# Designing a minibinder against UPF0235 protein HN693_03330

The target is UPF0235 protein HN693_03330, from Micrococcales.

Target sequence: MKIKVHVKPGARGPESLELTEDGIYVVKIKAKPVDGAANQAVIKFIAAEFGVKANRVRITSGFTSRIKYLEIDTEI

Starting binder: SEKELEAAKEIVRKKLAARMVEIAKEEKLSGDINELAKAFMKNVKSDEEAKALGMSKEDITKAHIEFLKRWEAEQAQ

Modelled complex:
């Protein structure tokens, strides 16, 4: 399945995932917005939230953008 | 108690997820993630049990993830 996420890096509080009324997932992560660190944190957090291994989550677009599209394989 | 409230929220989250799978099938939703999320939020907004329990945005998000997982399993059959 594919989801659209709005990433908020550098969070001081607990990491969180929230679905907006517009159908966009807002993900708050502690990782700073530097080179792949935020991307790796998003992948790890989303995988945990969906109950899948991290290798089942991929960023398909928006690698350098706060708005990212992810593909999640929930089979197996 | 807090323990009883959390258990009640879990029950409502599962009921919402199951109901949304049925609604998505009846309405023949395309599987567009944004369309599914909008339909889900519409149904949650009108759900009296969710309102009565004061389910947070995080509780609602957990229910939506449960719905998506069930929907994905339905499509794989």
């Amino acid at each position: 399945m594919k989801i659209k996420v709005h990433v908020k890096p550098g969070a001081r509080g607990p990491e969180s995932l929230e679905l907006t009324e517009d159908g966009i997932y807002v993900v708050k992560i502690k990782a700073k917005p530097v080179d792949g660190a935020a991307n790796q944190a998003v992948i790890k957090f989303i995988a945990a939230e969906f109950g899948v291994k991290a290798n089942r989550v991929r960023i398909t677009s928006g690698f350098t953008s706060r708005i990212k599209y992810l593909e999640i394989d929930t089979e197996i | 108690s807090e323990k009883e409230l959390e258990a009640a929220k879990e029950i409502v989250r599962k009921k919402l997820a199951a109901r949304m799978v049925e609604i998505a099938k009846e309405e023949k939703l395309s599987g567009d993630i944004n369309e599914l999320a909008k339909a889900f939020m519409k149904n949650v907004k009108s759900d009296e049990e969710a309102k009565a329990l004061g389910m947070s945005k995080e509780d609602i998000t957990k229910a939506h993830i449960e719905f998506l997982k069930r929907w994905e399993a339905e499509q794989a059959q």

All structures and binding effects described here are predicted by computation, and none has been measured.

## Two binder helices against the target

What do the binder swaps Lys38→His in helix 2 and Glu72→Met in helix 4 do, when the old residues rest on target Asp22 and Met1, respectively? The variant ranks about level with the starting design, which remains the incumbent. Met72 adds contact with target Phe50 and Thr74, but His38 only grazes Asp22 and Gly23, and other packing is rearranged. Gains and losses may cancel.

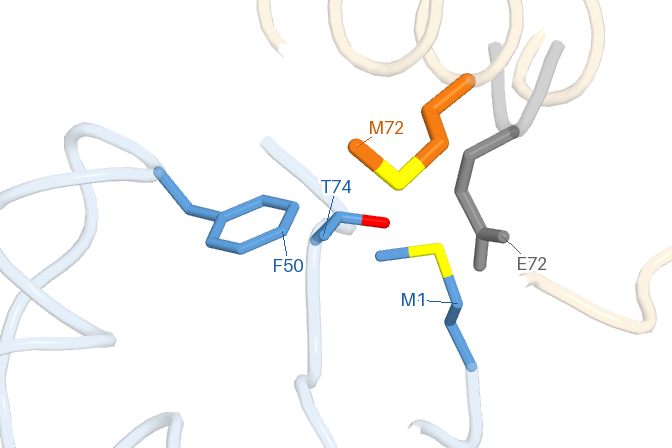
Glu72→Met beside target Met1, Phe50 and Thr74, with the old side chain gray, the new one orange and the target blue. Here and below, any dashes link polar atoms that lie close in one sampled model; the discussion ignores those that don't recur across predictions.

What about Ile33→His, Asn43→Glu and Lys69→Trp? In helix 2, Ile33 touches target Lys2 and Ile3, while Asn43 has no steady partner; in helix 4, Lys69 lies against target Phe50 and hydrogen-bonds to its backbone. This is a better predicted binder, and it becomes the incumbent. His33 hydrogen-bonds to the target's Lys2 backbone and, through its own backbone, to Tyr25. Trp69 keeps the Phe50 bond and covers target Val52 and Thr74, while Glu43 finds no partner. Either new ring could explain the gain.

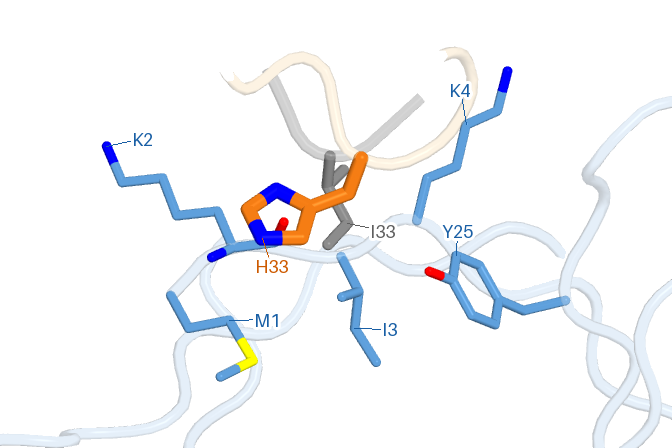
Ile33→His beside target Met1, Lys2, Ile3, Lys4 and Tyr25.

How do Lys38→Arg, Lys57→Arg and Glu72→Gln fare? Lys38 touches target Asp22, Lys57 in helix 4 forms a salt bridge with target Glu18, and Glu72 touches target Met1 and now hydrogen-bonds to Thr74. The trial ranks lower. The salt bridge and the Thr74 bond both vanish, and Arg38 hardly reaches the target. Similar side chains, it seems, need not preserve polar geometry.

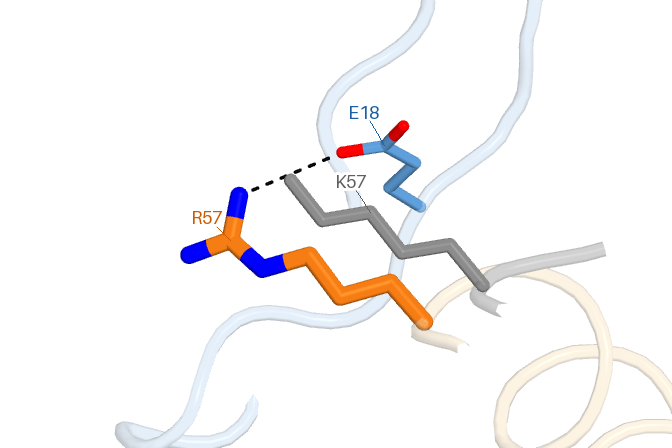
Lys57→Arg beside target Glu18.

Suppose we try His33→Glu, Lys38→Asp and, in helix 4, Ile65→Met? His33 lies along target residues Met1 to Ile3, Lys38 meets target Asp22, and Ile65 rests on target Glu49 and Phe50. The result is a far poorer predicted binder, with no reliable placement on the target. Repulsion between Asp38 and the target's acidic Glu21–Asp22 loop is one possible cause.

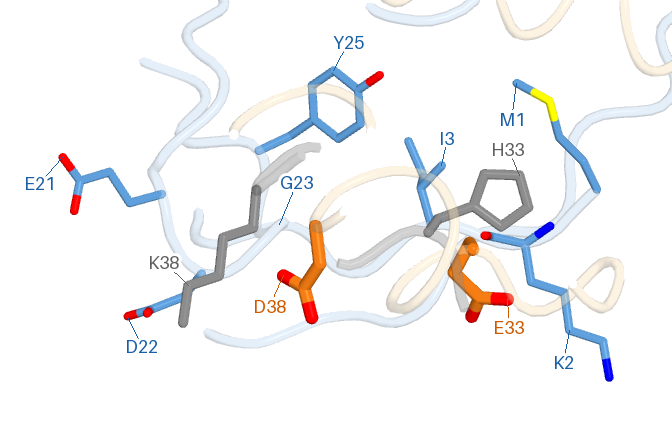
His33→Glu and Lys38→Asp near target Met1 to Ile3, Glu21 to Gly23, and Tyr25.

And His33→Ile with Val44→Phe and Thr61→Asp? His33 bonds to target Lys2 and Tyr25, Val44 in helix 2 has no lasting target contact, and Thr61 in helix 4 bonds to the target's Leu17 backbone. The design ranks far lower, and its docking is uncertain. Since Ile33 was tolerated at the start, suspicion falls on the bulk of Phe44 or the charge of Asp61 near target Glu18.

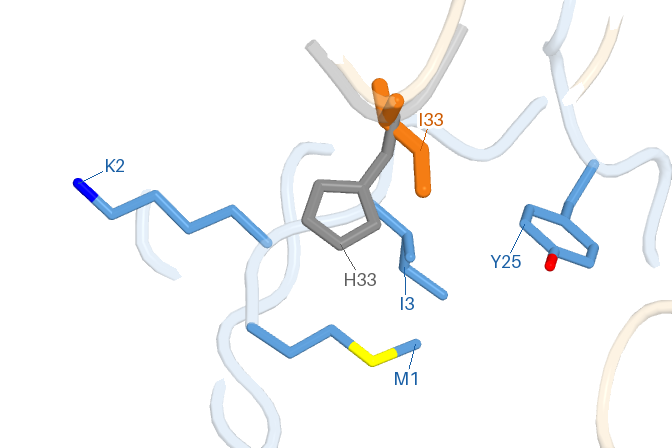
His33→Ile beside target Met1, Lys2, Ile3 and Tyr25.

## The start of helix 2

What follows from Asp32→Glu, Asn34→Glu and Ala37→Ser? Asp32, in the loop before helix 2, has no steady partner. Within the helix, Asn34 bonds to the target's Gly23 backbone, and Ala37 touches target Leu19, Gly23 and Tyr25. The modelled interface improves, giving a new incumbent. Glu34 forms a salt bridge with target Lys4, a plausible source of the gain, while Ser37 touches only Gly23 and Glu32 stays unengaged. Binder Phe40 now meets target Leu19, and His33 gives up its hydrogen bonds as it settles against target Lys4 and Tyr25.

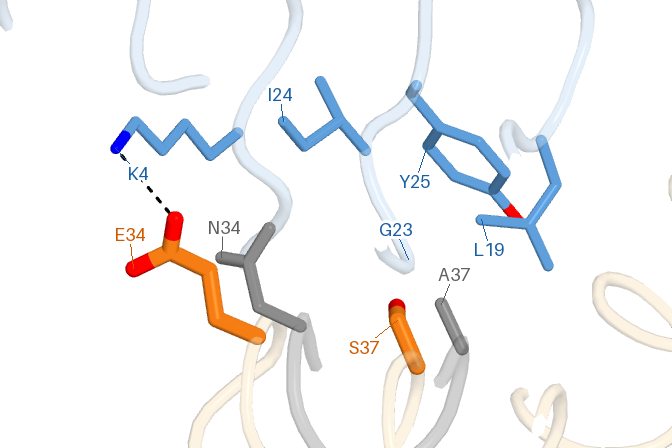
Ala37→Ser and Asn34→Glu near target Lys4, Leu19, Gly23, Ile24 and Tyr25.

Where do His33→Arg, Leu68→Ile and Glu72→Asp take us? His33 lies on target Ile3, Lys4 and Tyr25; Leu68 in helix 4 touches target Met1, Tyr25 and Phe50; Glu72 bonds to target Thr74. Together the swaps are expected to hurt badly, and no dependable complex emerges. Arg33 may repel Lys4, and the shorter Asp72 may fall short of Thr74.

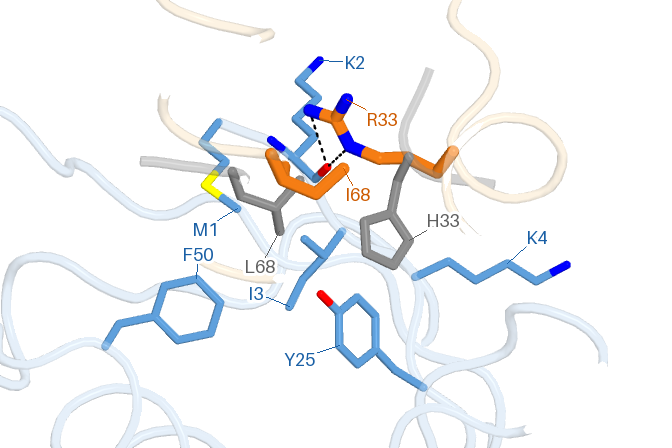
His33→Arg and Leu68→Ile near target Met1 to Lys4, Tyr25 and Phe50.

What if Glu34→Pro and Lys57→Arg replace the residues paired with target Lys4 and Glu18? The variant is a poorer predicted binder. Pro34 still touches Lys4 but has no charge to pair with it. Arg57 trades the Glu18 salt bridge for one with target Glu21 and bonds to the target's Leu19 backbone, which apparently does not make up for the losses.

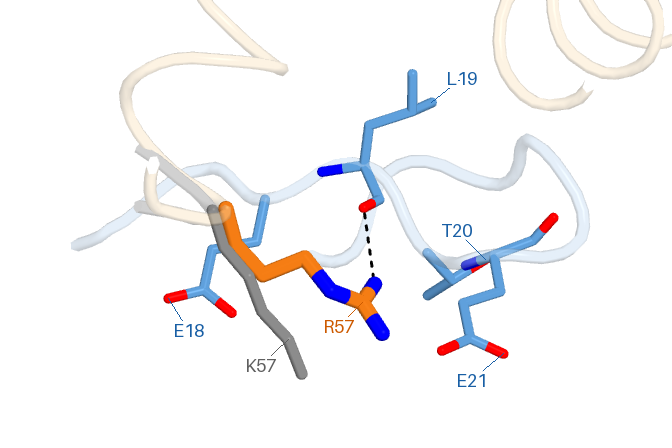
Lys57→Arg beside target Glu18, Leu19, Thr20 and Glu21.

## The faces of helices 2 and 4

Now take Phe40→Leu, Lys45→Arg and Leu68→Phe: which way do they go? In helix 2, Phe40 touches target Leu19 and Lys45 touches target Glu21, while Leu68 spans target Met1, Tyr25 and Phe50. The modelled interface deteriorates. Arg45 gains a salt bridge with Glu21, but Leu40 loses its contact, Phe68 keeps only Met1, and Glu34's bridge to target Lys4 breaks. Those losses probably outweigh the new charge pair.

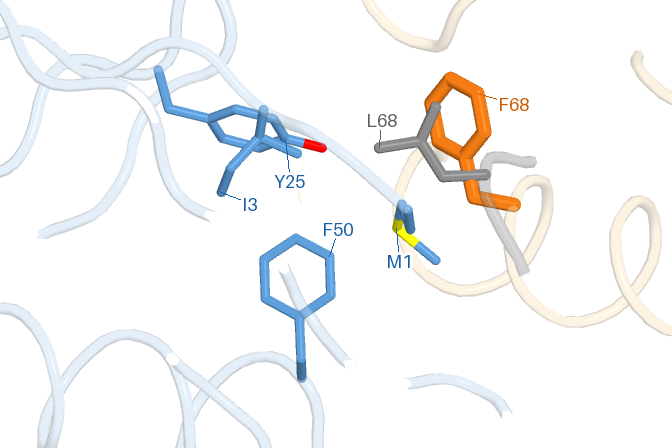
Leu68→Phe beside target Met1, Ile3, Tyr25 and Phe50.

How about Lys38→Phe, His64→Asp and Glu72→His? Lys38 now merely brushes target Asp22 and Gly23. His64 in helix 4 rests on target Leu19 and Tyr25, hydrogen-bonding to the tyrosine, and Glu72 bonds to target Thr74. This trial ranks far below the incumbent, without a trustworthy binding position. A short, charged aspartate would likely cover Leu19 and Tyr25 poorly, though its effect is not isolated.

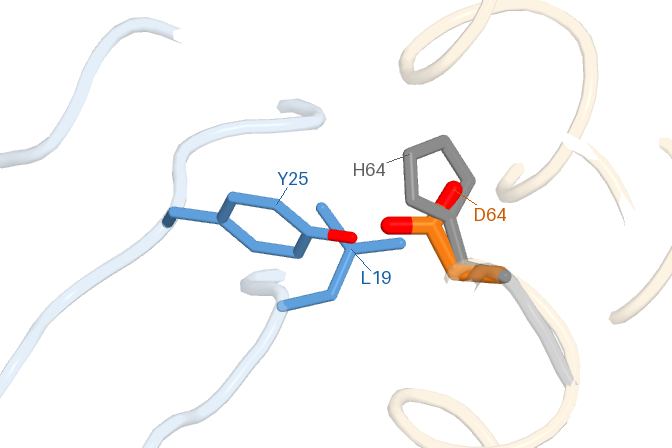
His64→Asp beside target Leu19 and Tyr25, with the variant laid onto the earlier design's pose.

What happens along helix 4 with Ile65→Leu, Leu68→Gly and Glu72→Met? The old residues line the target around Glu49, Phe50, Met1, Tyr25 and Thr74. We get a much poorer predicted binder whose placement is unresolved. Glycine removes a side chain and tends to destabilize helices, making it a natural suspect, particularly as Met72 was tolerated earlier in a different background.

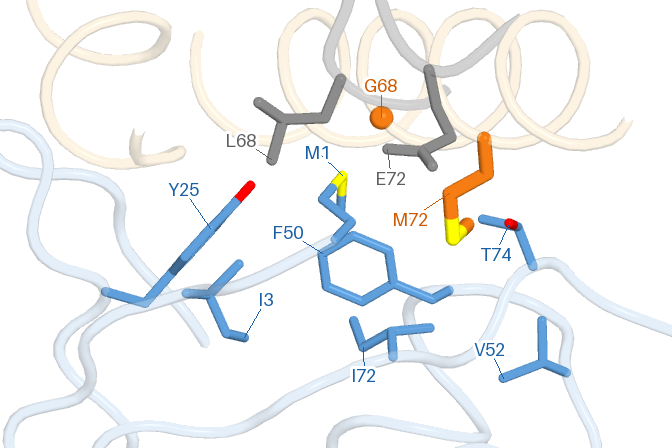
Glu72→Met and Leu68→Gly near target Met1, Ile3, Tyr25, Phe50, Val52, Ile72 and Thr74.

What do you expect from Ser37→Leu and Glu72→Ala, given that Ser37 touches target Gly23 and Glu72 meets target Met1 and Thr74? The modelled interface deteriorates sharply. Leu37 reaches target Leu19, but the binder shifts, losing the Glu34 bridge to target Lys4 and Phe40's contact with Leu19. Ala72 only skims Thr74. Leucine may be too bulky here, or the lost Thr74 bond may let the binder slide.

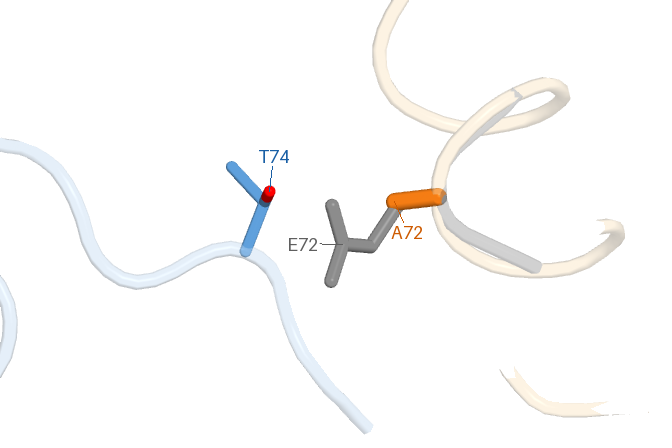
Glu72→Ala beside target Thr74, with the old binder laid onto the new pose.

## Around the target's Met1, Tyr25 and Phe50

What comes of His33→Ser and Trp69→Lys? His33 covers target Ile3, Lys4 and Tyr25; Trp69 covers target Met1, Val52 and Thr74 and bonds to the Phe50 backbone. The pair ranks far lower. Ser33 bonds to the target's Lys2 backbone and Lys69 keeps the Phe50 bond, yet the packing of both rings is gone. Hydrogen bonds alone seem unable to replace that coverage.

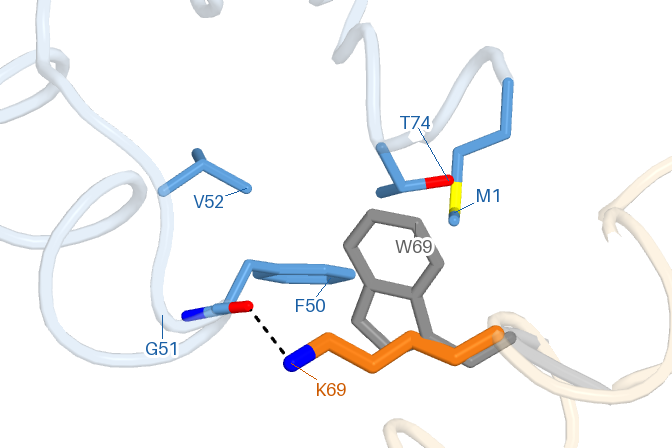
Trp69→Lys beside target Met1, Phe50, Gly51, Val52 and Thr74.

And His64→Phe, Ile65→Ala and Trp69→Gln together? His64 bonds to target Tyr25, Ile65 lies on target Glu49 and Phe50, and Trp69 spreads over target Met1, Val52 and Thr74. These swaps are expected to hurt greatly, and the binder finds no convincing position. Phenylalanine cannot make histidine's hydrogen bond, and the smaller residues presumably leave nonpolar target surface uncovered.

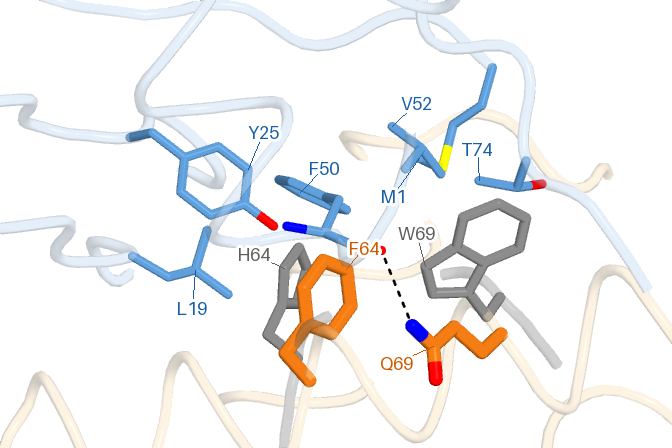
Trp69→Gln and His64→Phe near target Met1, Leu19, Tyr25, Phe50, Val52 and Thr74.

How does the design respond to Glu34→Ile, Lys57→Arg and Glu72→Gly, at residues whose polar partners are target Lys4, Glu18 and Thr74? It falls far in rank, and the modelled docking becomes unreliable. Neither isoleucine nor glycine can reproduce the glutamates' polar interactions, which may unsettle both helices at once.

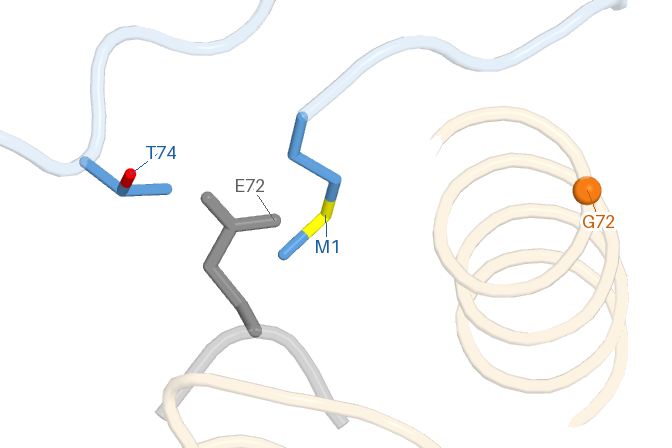
Glu72→Gly beside target Met1 and Thr74, with the variant laid onto the earlier design's pose.

What about Glu58→Gln and Leu68→Lys, both in helix 4? Glu58 has no lasting target contact, while Leu68 touches target Met1, Tyr25 and Phe50. The swaps are expected to help, and this design becomes the incumbent. Gln58 hydrogen-bonds to the target's Leu17 backbone. Lys68 gives up Tyr25 and Phe50 but keeps Met1 and bonds to the target's Lys2 backbone. Both new side chains can donate hydrogen bonds to backbone oxygens, and either may account for the gain.

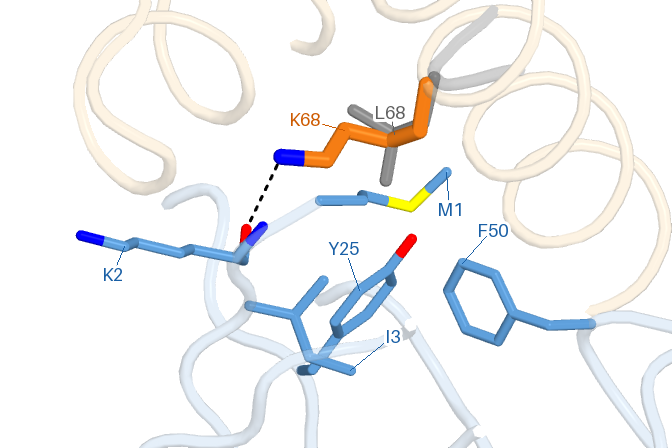
Leu68→Lys beside target Met1, Lys2, Ile3, Tyr25 and Phe50.

Where would you place His33→Phe, Trp69→Leu and Glu72→Arg? His33 touches target Ile3, Lys4 and Tyr25; Trp69 spans target Met1, Phe50, Val52 and Thr74; Glu72 bonds to Thr74. The variant ranks well below the incumbent, a large drop. Phe33 preserves histidine's contacts, but Leu69 retains only Thr74, Arg72 only Met1, and Lys68 loses its backbone bond. The damage therefore probably lies in helix 4.

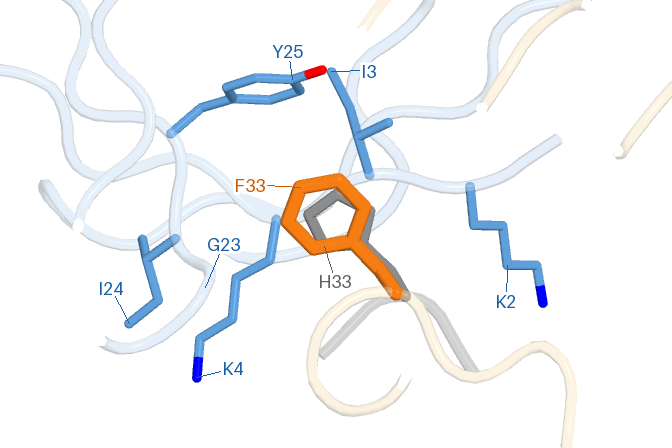
His33→Phe beside target Lys2, Ile3, Lys4, Gly23, Ile24 and Tyr25.

What do Lys38→Ser and Trp69→Met do, when Lys38 just grazes target Asp22 and Gly23 and Trp69 covers the patch around target Phe50 and Val52? They yield a far poorer predicted binder. Ser38 has no steady contact, Met69 holds only target Thr74, and His33 and Glu34 lose packing against target Lys4. With so little contact at stake at position 38, losing tryptophan's broad ring is the likelier cause.

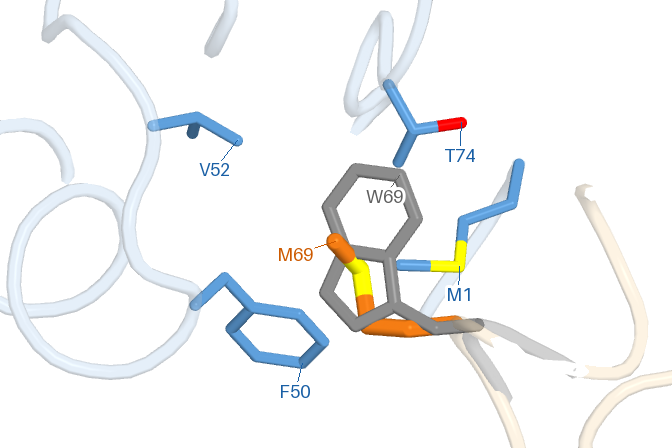
Trp69→Met beside target Met1, Phe50, Val52 and Thr74.

## What the target wants

The best design overall carries Asp32→Glu, Ile33→His, Asn34→Glu, Ala37→Ser, Asn43→Glu, Glu58→Gln, Leu68→Lys and Lys69→Trp. It ranks far above the start, and its interface is predicted with confidence.

Final binder: SEKELEAAKEIVRKKLAARMVEIAKEEKLSGEHEELSKAFMKEVKSDEEAKALGMSKQDITKAHIEFKWRWEAEQAQ

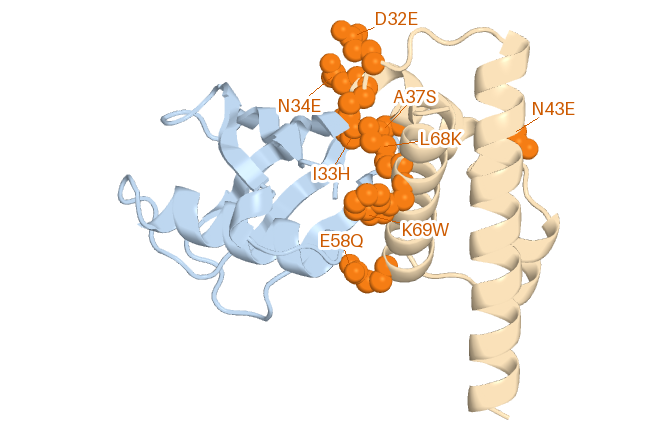
The final complex, with the target pale blue, the binder pale orange and the side chains that differ from the start as orange spheres.

Every trial combines swaps, so preferences at single positions are inferences. In binder helix 2, the predictions favor a ring at 33 over target Ile3, Lys4 and Tyr25, a glutamate at 34 to pair with Lys4, and a small residue at 37 facing Gly23. Phe40 and Met41 cover target Leu19.

In helix 4, they favor Lys57 beside target Glu18, with Gln58, Thr61 and Lys68 bonding to the target backbone at Leu17, Leu19 and Lys2. His64 supplies a polar ring for target Tyr25, and Ile65 a nonpolar surface for Phe50. Trp69 covers target Met1, Phe50, Val52 and Thr74, while Glu72 has the reach to bond to Thr74.

The predictions argue against shrinking Trp69, adding bulk at 37, putting glycine in helix 4, placing aspartate at 38, 61 or 64, and giving up the charge pair with target Lys4.